# A helical minibinder against a Nocardioidaceae N-acetyltransferase domain

The surface covered by the binder combined an N-terminal stretch of the target running into a strand, a neighbouring strand with its adjoining loop, and one face of a helix bearing both charged and nonpolar side chains. The target was an N-acetyltransferase domain-containing protein from Nocardioidaceae.

Target sequence: MTSSPAPAASIAEVDPRDPLAREALGAYLAEVAARFEGTFDPGPVSDAGHWLLGRDGADPSRPVAYGGVVAVTSGPQRGAGEVKRMWVDPAWRGTGLGGRLLRDLEALAGLLGHLRVVLDTNLVLTEAVGLYERAGYARVEAYNDNPHAQAWFAKDLLSPGPAAR

Starting binder, 82 residues: SEYEEILRVERRYKIQLFLVRRKIDDHEAVYKHLEKDPDDDPKKKKKALAFFASQIKQGKKRYKELEKKLKEAREKRKKLEQ

Modelled complex:
């Protein structure tokens, strides 16, 4: 029996103002808020950067993953690409979709000209910490003042690729 | 400068080509997966197949347009580089 429930999902760029992108962002924010017991303040939603949306293959109106790359414009990590709002639907966790999304965001950051990728997270999100460590991210000093972050990670991209030419 | 602007345009087209190629490949894989699964709701399956087919068609058209634009930008850059 080929019980490979690795659910078929597609990942593609999306305008962050698209209704499905807004739905995925809402799911991300609701999950973060639930973990921080209502003290979470996400601040204003920004349309800056490049965003990827995962869709359920069996129901493409259903978002199942989301995340983006935004340029860091100030502070000690200025010039890096920052991965933001990374979310995978709970039913798709453990299927490899998170790793697929992260690899695509890293490739995109390299094409955008970034030489490193940074991100922050909360240590209560142990699954996300594991993903970043397996993907080669290292802990670094805080580069922002996000009150919900407890850990900061960075990964140097080995090569910006032919697109840098 | 004109040279710096052309470099930015080339980079933008390269990024768009990457994203469109990934979209085409992922959507083709999902389409093939759905074709082989007889257990889905037939009406829902038909809708999903139509969506991915349309997206693949649009993506392939866009890819060709971007290839042409990238080629044009590279030719302009090389003229400025002598």
């Amino acid at each position: 029996m080929t019980s490979s429930p690795a659910p078929a999902a597609s990942i593609a760029e999306v305008d962050p103002r698209d209704p499905l992108a807004r739905e995925a962002l809402g799911a991300y924010l609701a999950e973060v808020a639930a973990r921080f017991e209502g003290t979470f303040d996400p601040g204003p939603v920004s349309d800056a950067g490049h965003w990827l949306l995962g869709r359920d293959g069996a129901d493409p109106s259903r978002p199942v993953a989301y995340g983006g790359v935004v340029a860091v414009t100030s502070g000690p990590q200025r010039g890096a690409g920052e991965v933001k709002r990374m979310w995978v639907d709970p039913a798709w966790r453990g299927t490899g979709l998170g790793g697929r999304l992260l690899r695509d965001l890293e490739a995109l950051a390299g094409l955008l000209g970034h030489l490193r990728v940074v991100l922050d997270t909360n240590l209560v999100l142990t699954e996300a910490v594991g993903l970043y460590e397996r993907a080669g991210y290292a802990r670094v000093e805080a580069y922002n003042d996000n009150p919900h972050a407890q850990a900061w990670f960075a990964k140097d991209l080995l090569s910006p690729g032919p697109a840098a030419r | 400068s004109e040279y710096e602007e052309i470099l930015r345009v080339e980079r933008r087209y390269k990024i768009q080509l990457f994203l469109v190629r990934r979209k085409i490949d992922d959507h083709e894989a999902v389409y093939k997966h759905l074709e082989k699964d007889p257990d889905d709701d037939p009406k829902k399956k038909k809708k999903a197949l139509a969506f991915f087919a349309s997206q693949i068609k649009q993506g392939k058209k866009r890819y060709k347009e971007l290839e042409k634009k990238l080629k044009e930008a590279r030719e302009k850059r090389k003229k400025l580089e002598q």

Helix 1 of the binder ran from the target's helix (Arg100 to Leu112) along the target's Ala8 to Glu13, while helix 2 met the target's Arg55 to Pro60. Each step made one replacement in the binder and was compared with the parent sequence, the best design up to that point. All structures and binding outcomes here were computed, and none was measured.

## The aromatic contacts and the middle of helix 1

Step 1, Phe51→Gln, produced a large predicted loss. In helix 2 of the parent sequence, the phenylalanine had rested against the target's Arg55 and Pro60, both favourable partners for an aromatic face. The variant could not be placed reliably on the target, perhaps because a flexible, polar amide was a poor substitute for the ring.

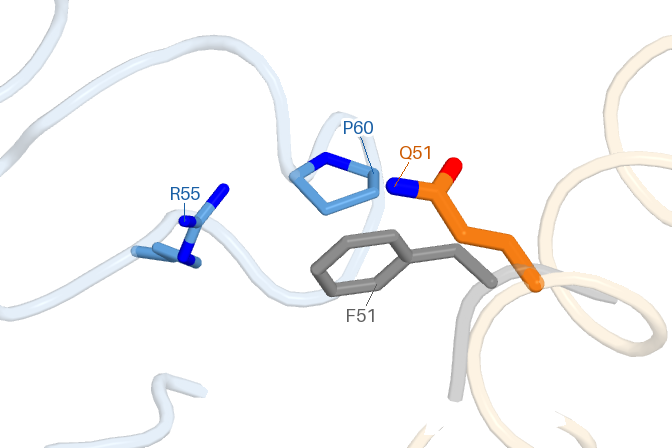
Phe51→Gln laid onto the earlier design's pose near the target's Arg55 and Pro60, with the old side chain gray, the new one orange and target residues blue. These views use one predicted model apiece and draw its polar contacts as dashes; the text goes by what most predictions agree on, which may be fewer bonds.

In step 2, Asp26→Ile, computed binding went down sharply. The aspartate, in helix 1, had touched the target's Ser10, hydrogen-bonded to the backbone of Ile11 and formed a salt bridge with Arg100, though it also lay near the like-charged Asp104. No dependable complex emerged with isoleucine, whose branched hydrocarbon may have crowded the target's strand while offering it no hydrogen bond.

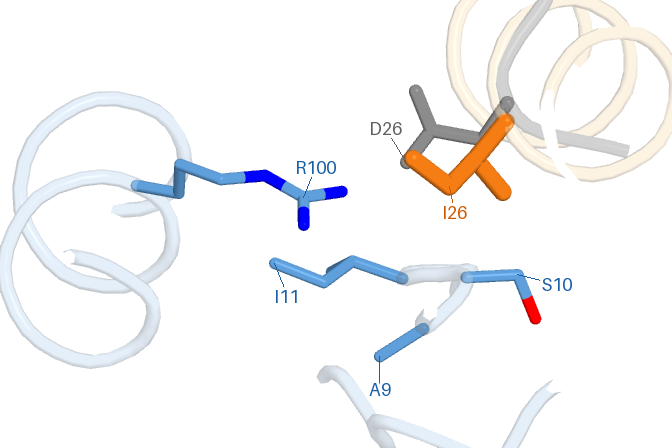
Asp26→Ile superposed on the earlier pose, with the target's Ala9, Ser10, Ile11 and Arg100.

Asp26→Leu, in step 3, made the design much less likely to bind, by the model. Leucine branches farther from the backbone than isoleucine, yet its complex was also uncertain. This suggested that a bulky nonpolar group of either shape was ill suited to the polar spot beside the target's Ile11 backbone.

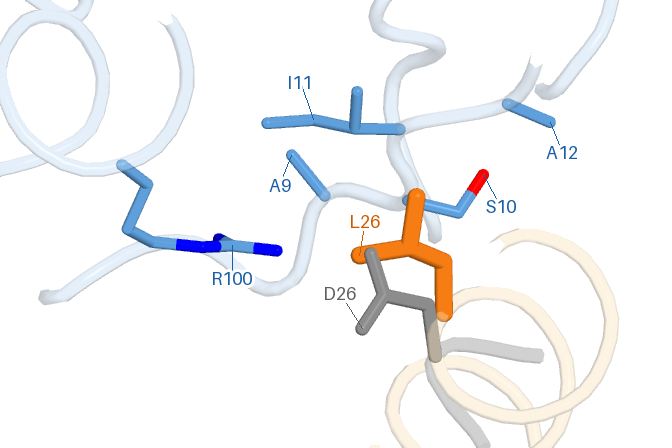
Asp26→Leu overlaid on the earlier pose beside the target's Ala9 to Ala12 and Arg100.

Predicted binding was far weaker after step 4, Phe18→Leu. The helix 1 phenylalanine had covered Ala107 and Leu111 on the target's helix, and the variant had no well-defined position. Since leucine is also hydrophobic, the loss probably reflected its smaller size and lack of a broad, flat face.

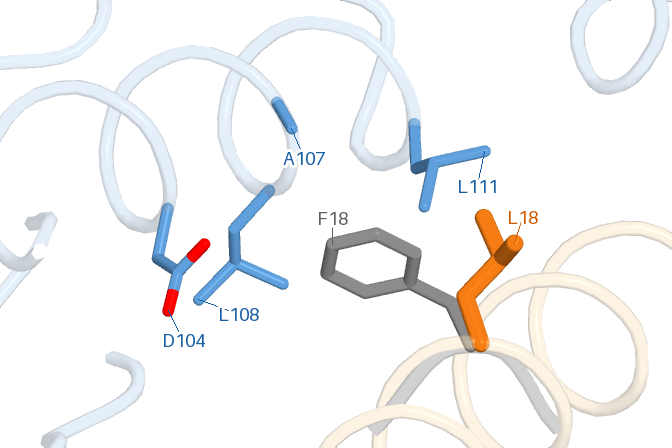
Phe18→Leu set on the earlier pose, with the target's Asp104, Ala107, Leu108 and Leu111.

## Around the target's Gly57 to Pro60 loop

Step 5, Lys44→Ile, lowered computed binding. The helix 2 lysine had lain against the target's Asp59, without a salt bridge in the model, and the isoleucine variant gave no trustworthy arrangement. A long, positively charged side chain may have suited this acidic loop better than a short hydrophobic one.

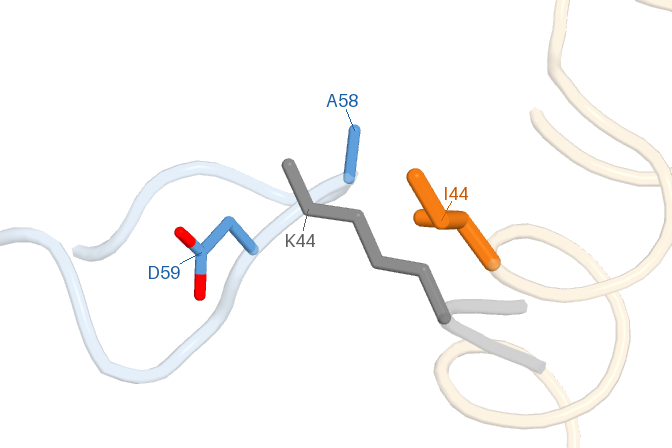
Lys44→Ile next to the target's Ala58 and Asp59.

With Phe51→Met in step 6, the predicted loss was large. Methionine kept a nonpolar side chain where the ring had met the target's Arg55 and Pro60, but the model could not settle on a complex. Hydrophobicity alone appeared insufficient here.

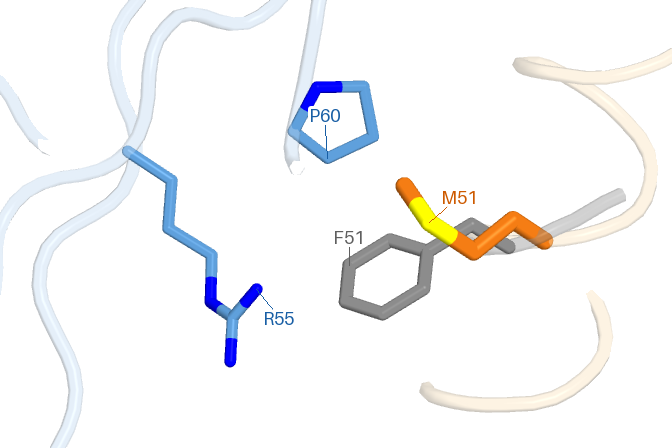
Phe51→Met laid over the earlier pose, facing the target's Arg55 and Pro60.

Step 7, Phe51→Leu, left predicted binding much weaker. Leucine is less flexible than methionine, but again no reliable placement took over from the ring's contacts with the target's Arg55 and Pro60. The missing property was more plausibly aromatic shape than stiffness.

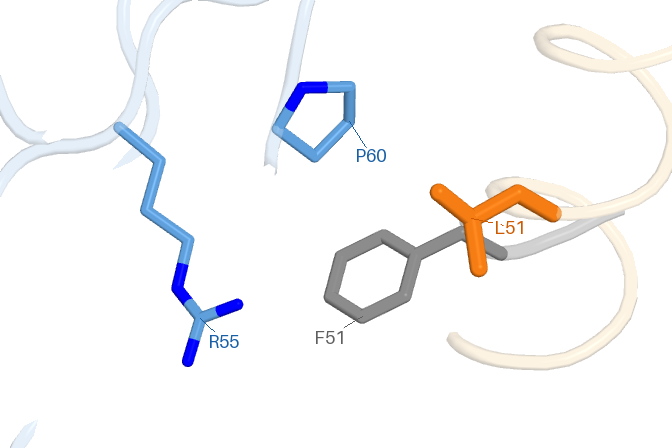
Phe51→Leu with the target's Arg55 and Pro60.

Leu34→Phe, in step 8, left computed binding about the same, and the parent sequence was kept. The helix 1 leucine had touched only the target's Gly57, whereas phenylalanine also reached Ala8 and Ala58. There was evidently room for a ring, but wider contact with these small residues brought no clear benefit.

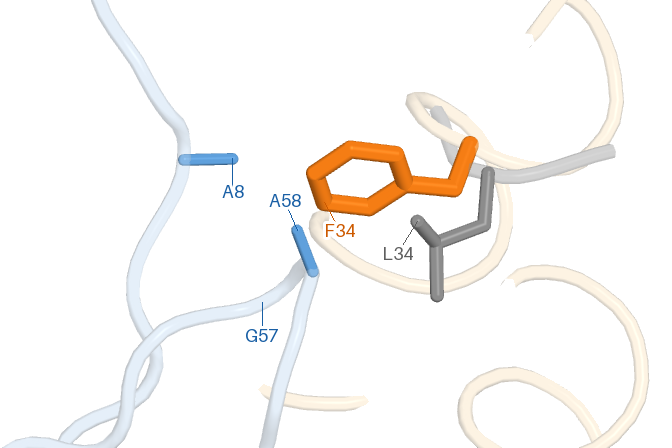
Leu34→Phe among the target's Ala8, Gly57 and Ala58.

After step 9, Phe51→Arg, the design was far less likely to bind, by the model. Its position on the target was unresolved. Arginine has a planar tip, but its charge could have been repelled by the target's Arg55. The simplest reading of all the replacements here was that the target's Arg55 and Pro60 favoured an aromatic ring.

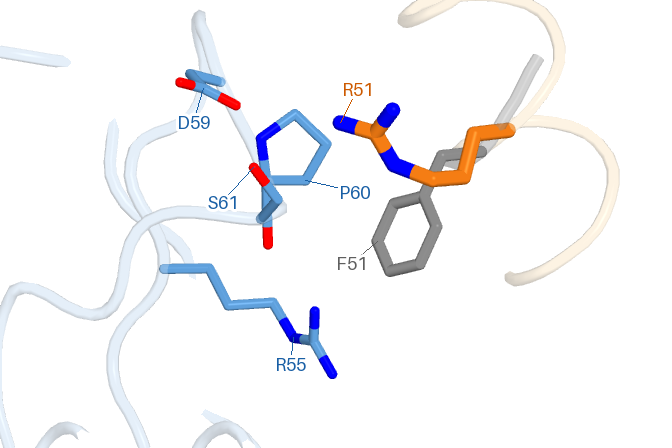
Phe51→Arg superposed on the earlier pose, near the target's Arg55, Asp59, Pro60 and Ser61.

## Helix 1 along the target's strands

Computed binding fell steeply in step 10, Leu19→Val. The leucine had spanned the target's Glu13 and Leu108, linking strand and helix. The valine variant lacked a dependable docked structure. Valine is shorter and less favourable in a helix, and either property could have contributed.

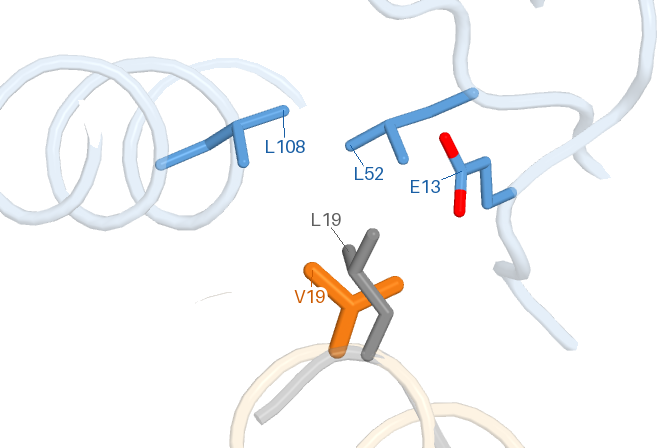
Leu19→Val placed on the earlier pose, with the target's Glu13, Leu52 and Leu108.

Step 11, Leu19→Met, gave a predicted loss, though a smaller one than valine had. Methionine touched the same target residues as leucine, Glu13 and Leu108, so the contacts did not explain the decline. It may have had enough reach but lacked leucine's compact, branched fit.

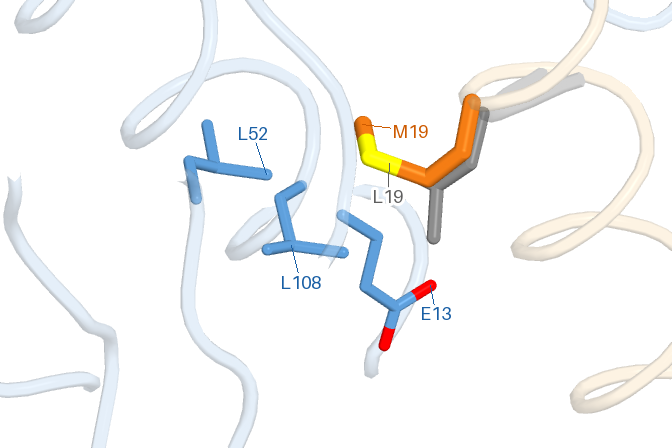
Leu19→Met beside the target's Glu13, Leu52 and Leu108.

For Asp26→Tyr in step 12, predicted binding was much weaker. No convincing complex formed in place of the one in which aspartate had met the target's Ser10, Ile11 and Arg100. Tyrosine can hydrogen-bond, but its hydroxyl sits beyond a large ring that was probably too bulky so close to the strand.

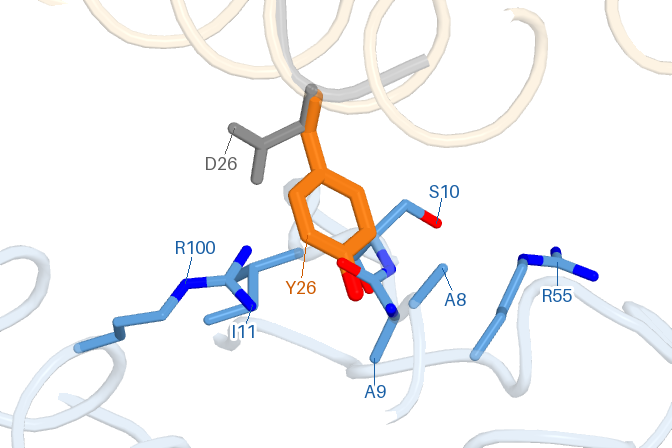
Asp26→Tyr overlaid on the earlier pose, with the target's Ala8 to Ile11, Arg55 and Arg100.

Step 13, His33→Leu, made binding less likely, by the model. The histidine had rested on Ala8 in the target's N-terminal stretch, and the variant's placement was uncertain. That contact explained little, although a polar ring might have suited the nearby backbone better than leucine.

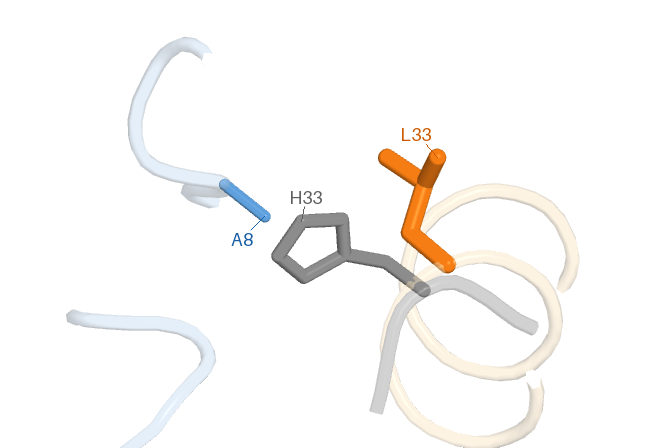
His33→Leu near the target's Ala8.

In step 14, Asp26→Ser, computed binding went up substantially, and the variant became the parent sequence. Serine kept the hydrogen bond to the target's Ile11 backbone, while the salt bridge with Arg100, the contact with Ser10 and the like-charge pairing with Asp104 disappeared. The binder's His27 and Phe52 both gained contact with the target's Ser10.

The salt bridge was therefore dispensable in the model. Together with the isoleucine, leucine and tyrosine results, this suggested that a small, neutral, polar side chain let the helix settle against the strand without charge repulsion.

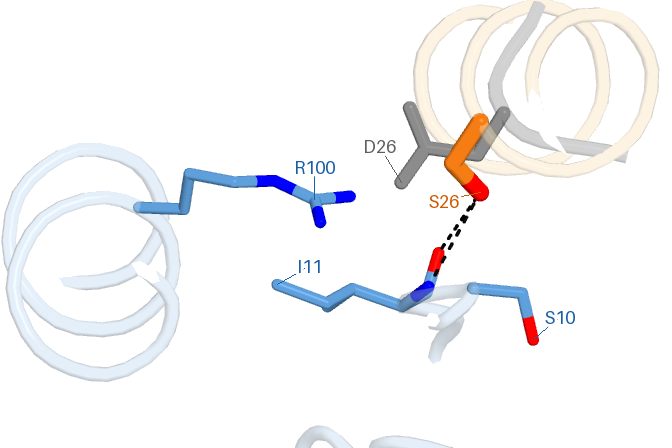
Asp26→Ser with the target's Ser10, Ile11 and Arg100.

Arg22→Leu, made on the Ser26 design in step 15, brought a predicted gain and was carried forward. The arginine had formed a salt bridge with the target's Asp104. Leucine stayed in contact with that residue and also reached the target's Leu52. Covering this nonpolar strand residue may have been worth more than an ion pair, which must compete with water.

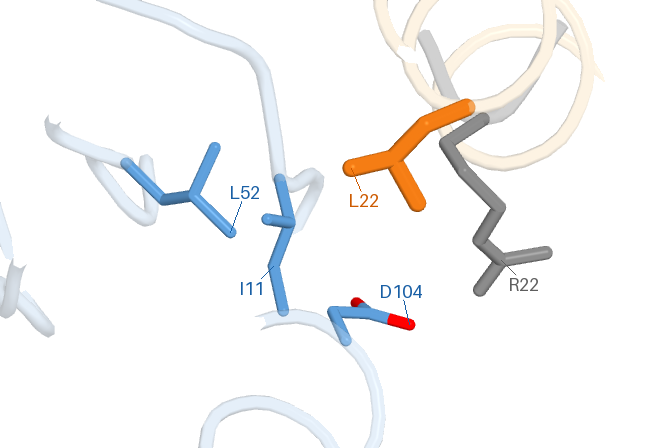
Arg22→Leu among the target's Ile11, Leu52 and Asp104.

## The target's helix and the interface margins

Step 16, Arg11→Glu, made little difference to predicted binding and was not adopted. The arginine, early in helix 1, had hydrogen-bonded to the backbone of the target's Leu112, whereas glutamate only grazed Leu111. Tolerance of both the lost bond and the reversed charge suggested that this peripheral position contributed little.

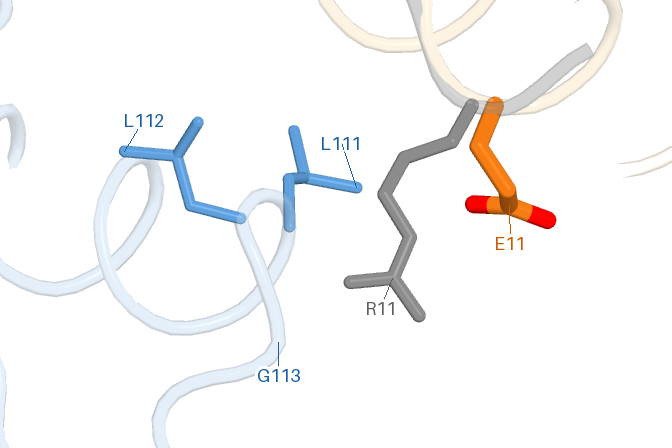
Arg11→Glu near the target's Leu111, Leu112 and Gly113.

Computed binding held roughly steady with Ala48→Pro in step 17, so the parent sequence stayed in place. Proline retained alanine's contact with the target's Pro60 and added Ala58, but the binder's Lys44 lost touch with the target's Asp59. These changes may have offset each other, and proline's tendency to disturb helices carried no evident net cost.

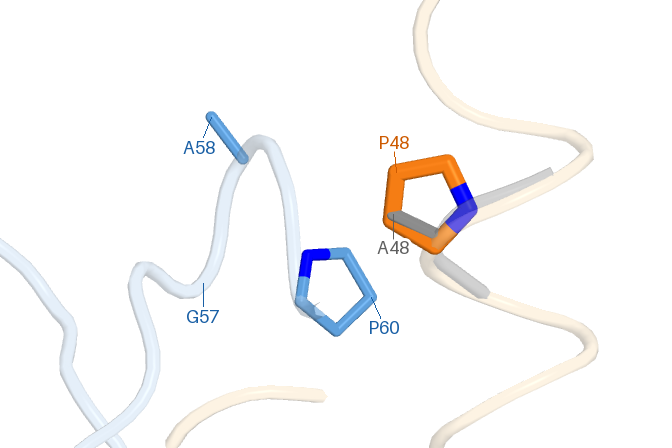
Ala48→Pro beside the target's Gly57, Ala58 and Pro60.

In step 18, Phe18→Trp, the design was about as likely to bind as before, by the model, and phenylalanine was retained. In this parent sequence, phenylalanine covered the target's Ala107, Leu108 and Leu111. Tryptophan kept these contacts and extended to Asp104. Set beside the earlier leucine result, this implied that an aromatic face mattered but a larger one added little.

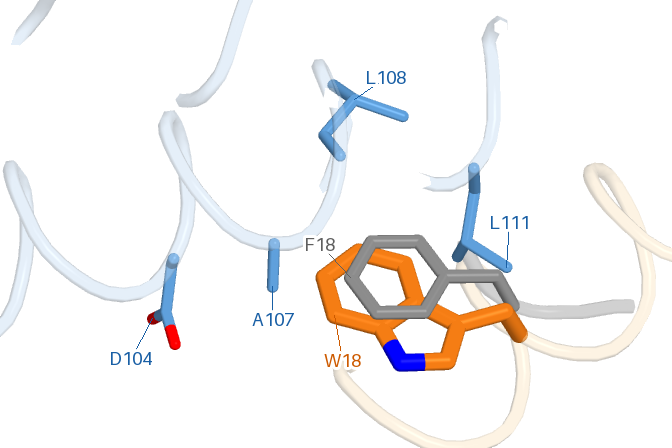
Phe18→Trp against the target's Asp104, Ala107, Leu108 and Leu111.

## The interface as a whole

The best design carried Arg22→Leu/Asp26→Ser. Its predicted binding was far stronger than that of the starting design, and its interface was modelled with confidence.

Final binder: SEYEEILRVERRYKIQLFLVRLKIDSHEAVYKHLEKDPDDDPKKKKKALAFFASQIKQGKKRYKELEKKLKEAREKRKKLEQ

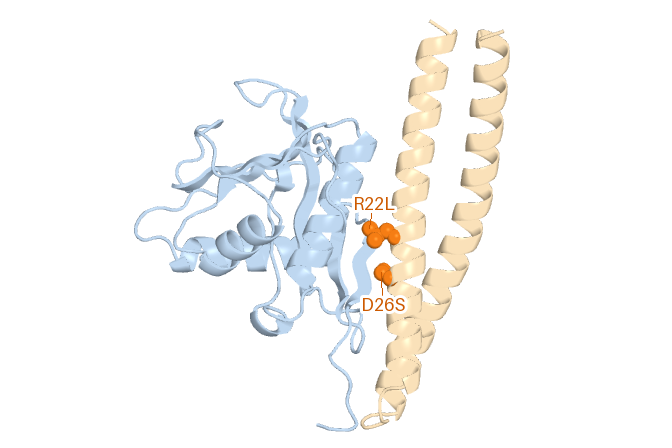
The whole final complex, with the target pale blue, the binder pale orange and the side chains that differ from the start as orange spheres.

The predictions favoured a nonpolar face on helix 1 against the target's helix and adjacent strands. This meant an aromatic ring at binder position 18 over the target's Ala107, Leu108 and Leu111, and leucines at 19 and 22 reaching the target's Leu108 and Leu52, respectively. At position 26 they favoured small, neutral serine, hydrogen-bonded to the target's Ile11 backbone, and on helix 2 they favoured Phe51 against the target's Arg55 and Pro60.

Lysine at 44 and histidine at 33 were each preferred to the aliphatic residue tried. In the final model, His33 lay against the target's Pro5, Pro7 and Ala8 and hydrogen-bonded to the Ala6 backbone. The binder's Ile15, Lys23, His27, Val30 and Phe52 also made contact but were not varied, while positions 11, 34 and 48 each tolerated a replacement without predicted gain.

The predictions argued against removing the ring at 18 or 51, putting valine or methionine at 19, and placing bulky side chains at 26. They also gave no reason to preserve the salt bridges to the target's Arg100 and Asp104, favouring instead a close fit of uncharged side chains in that region.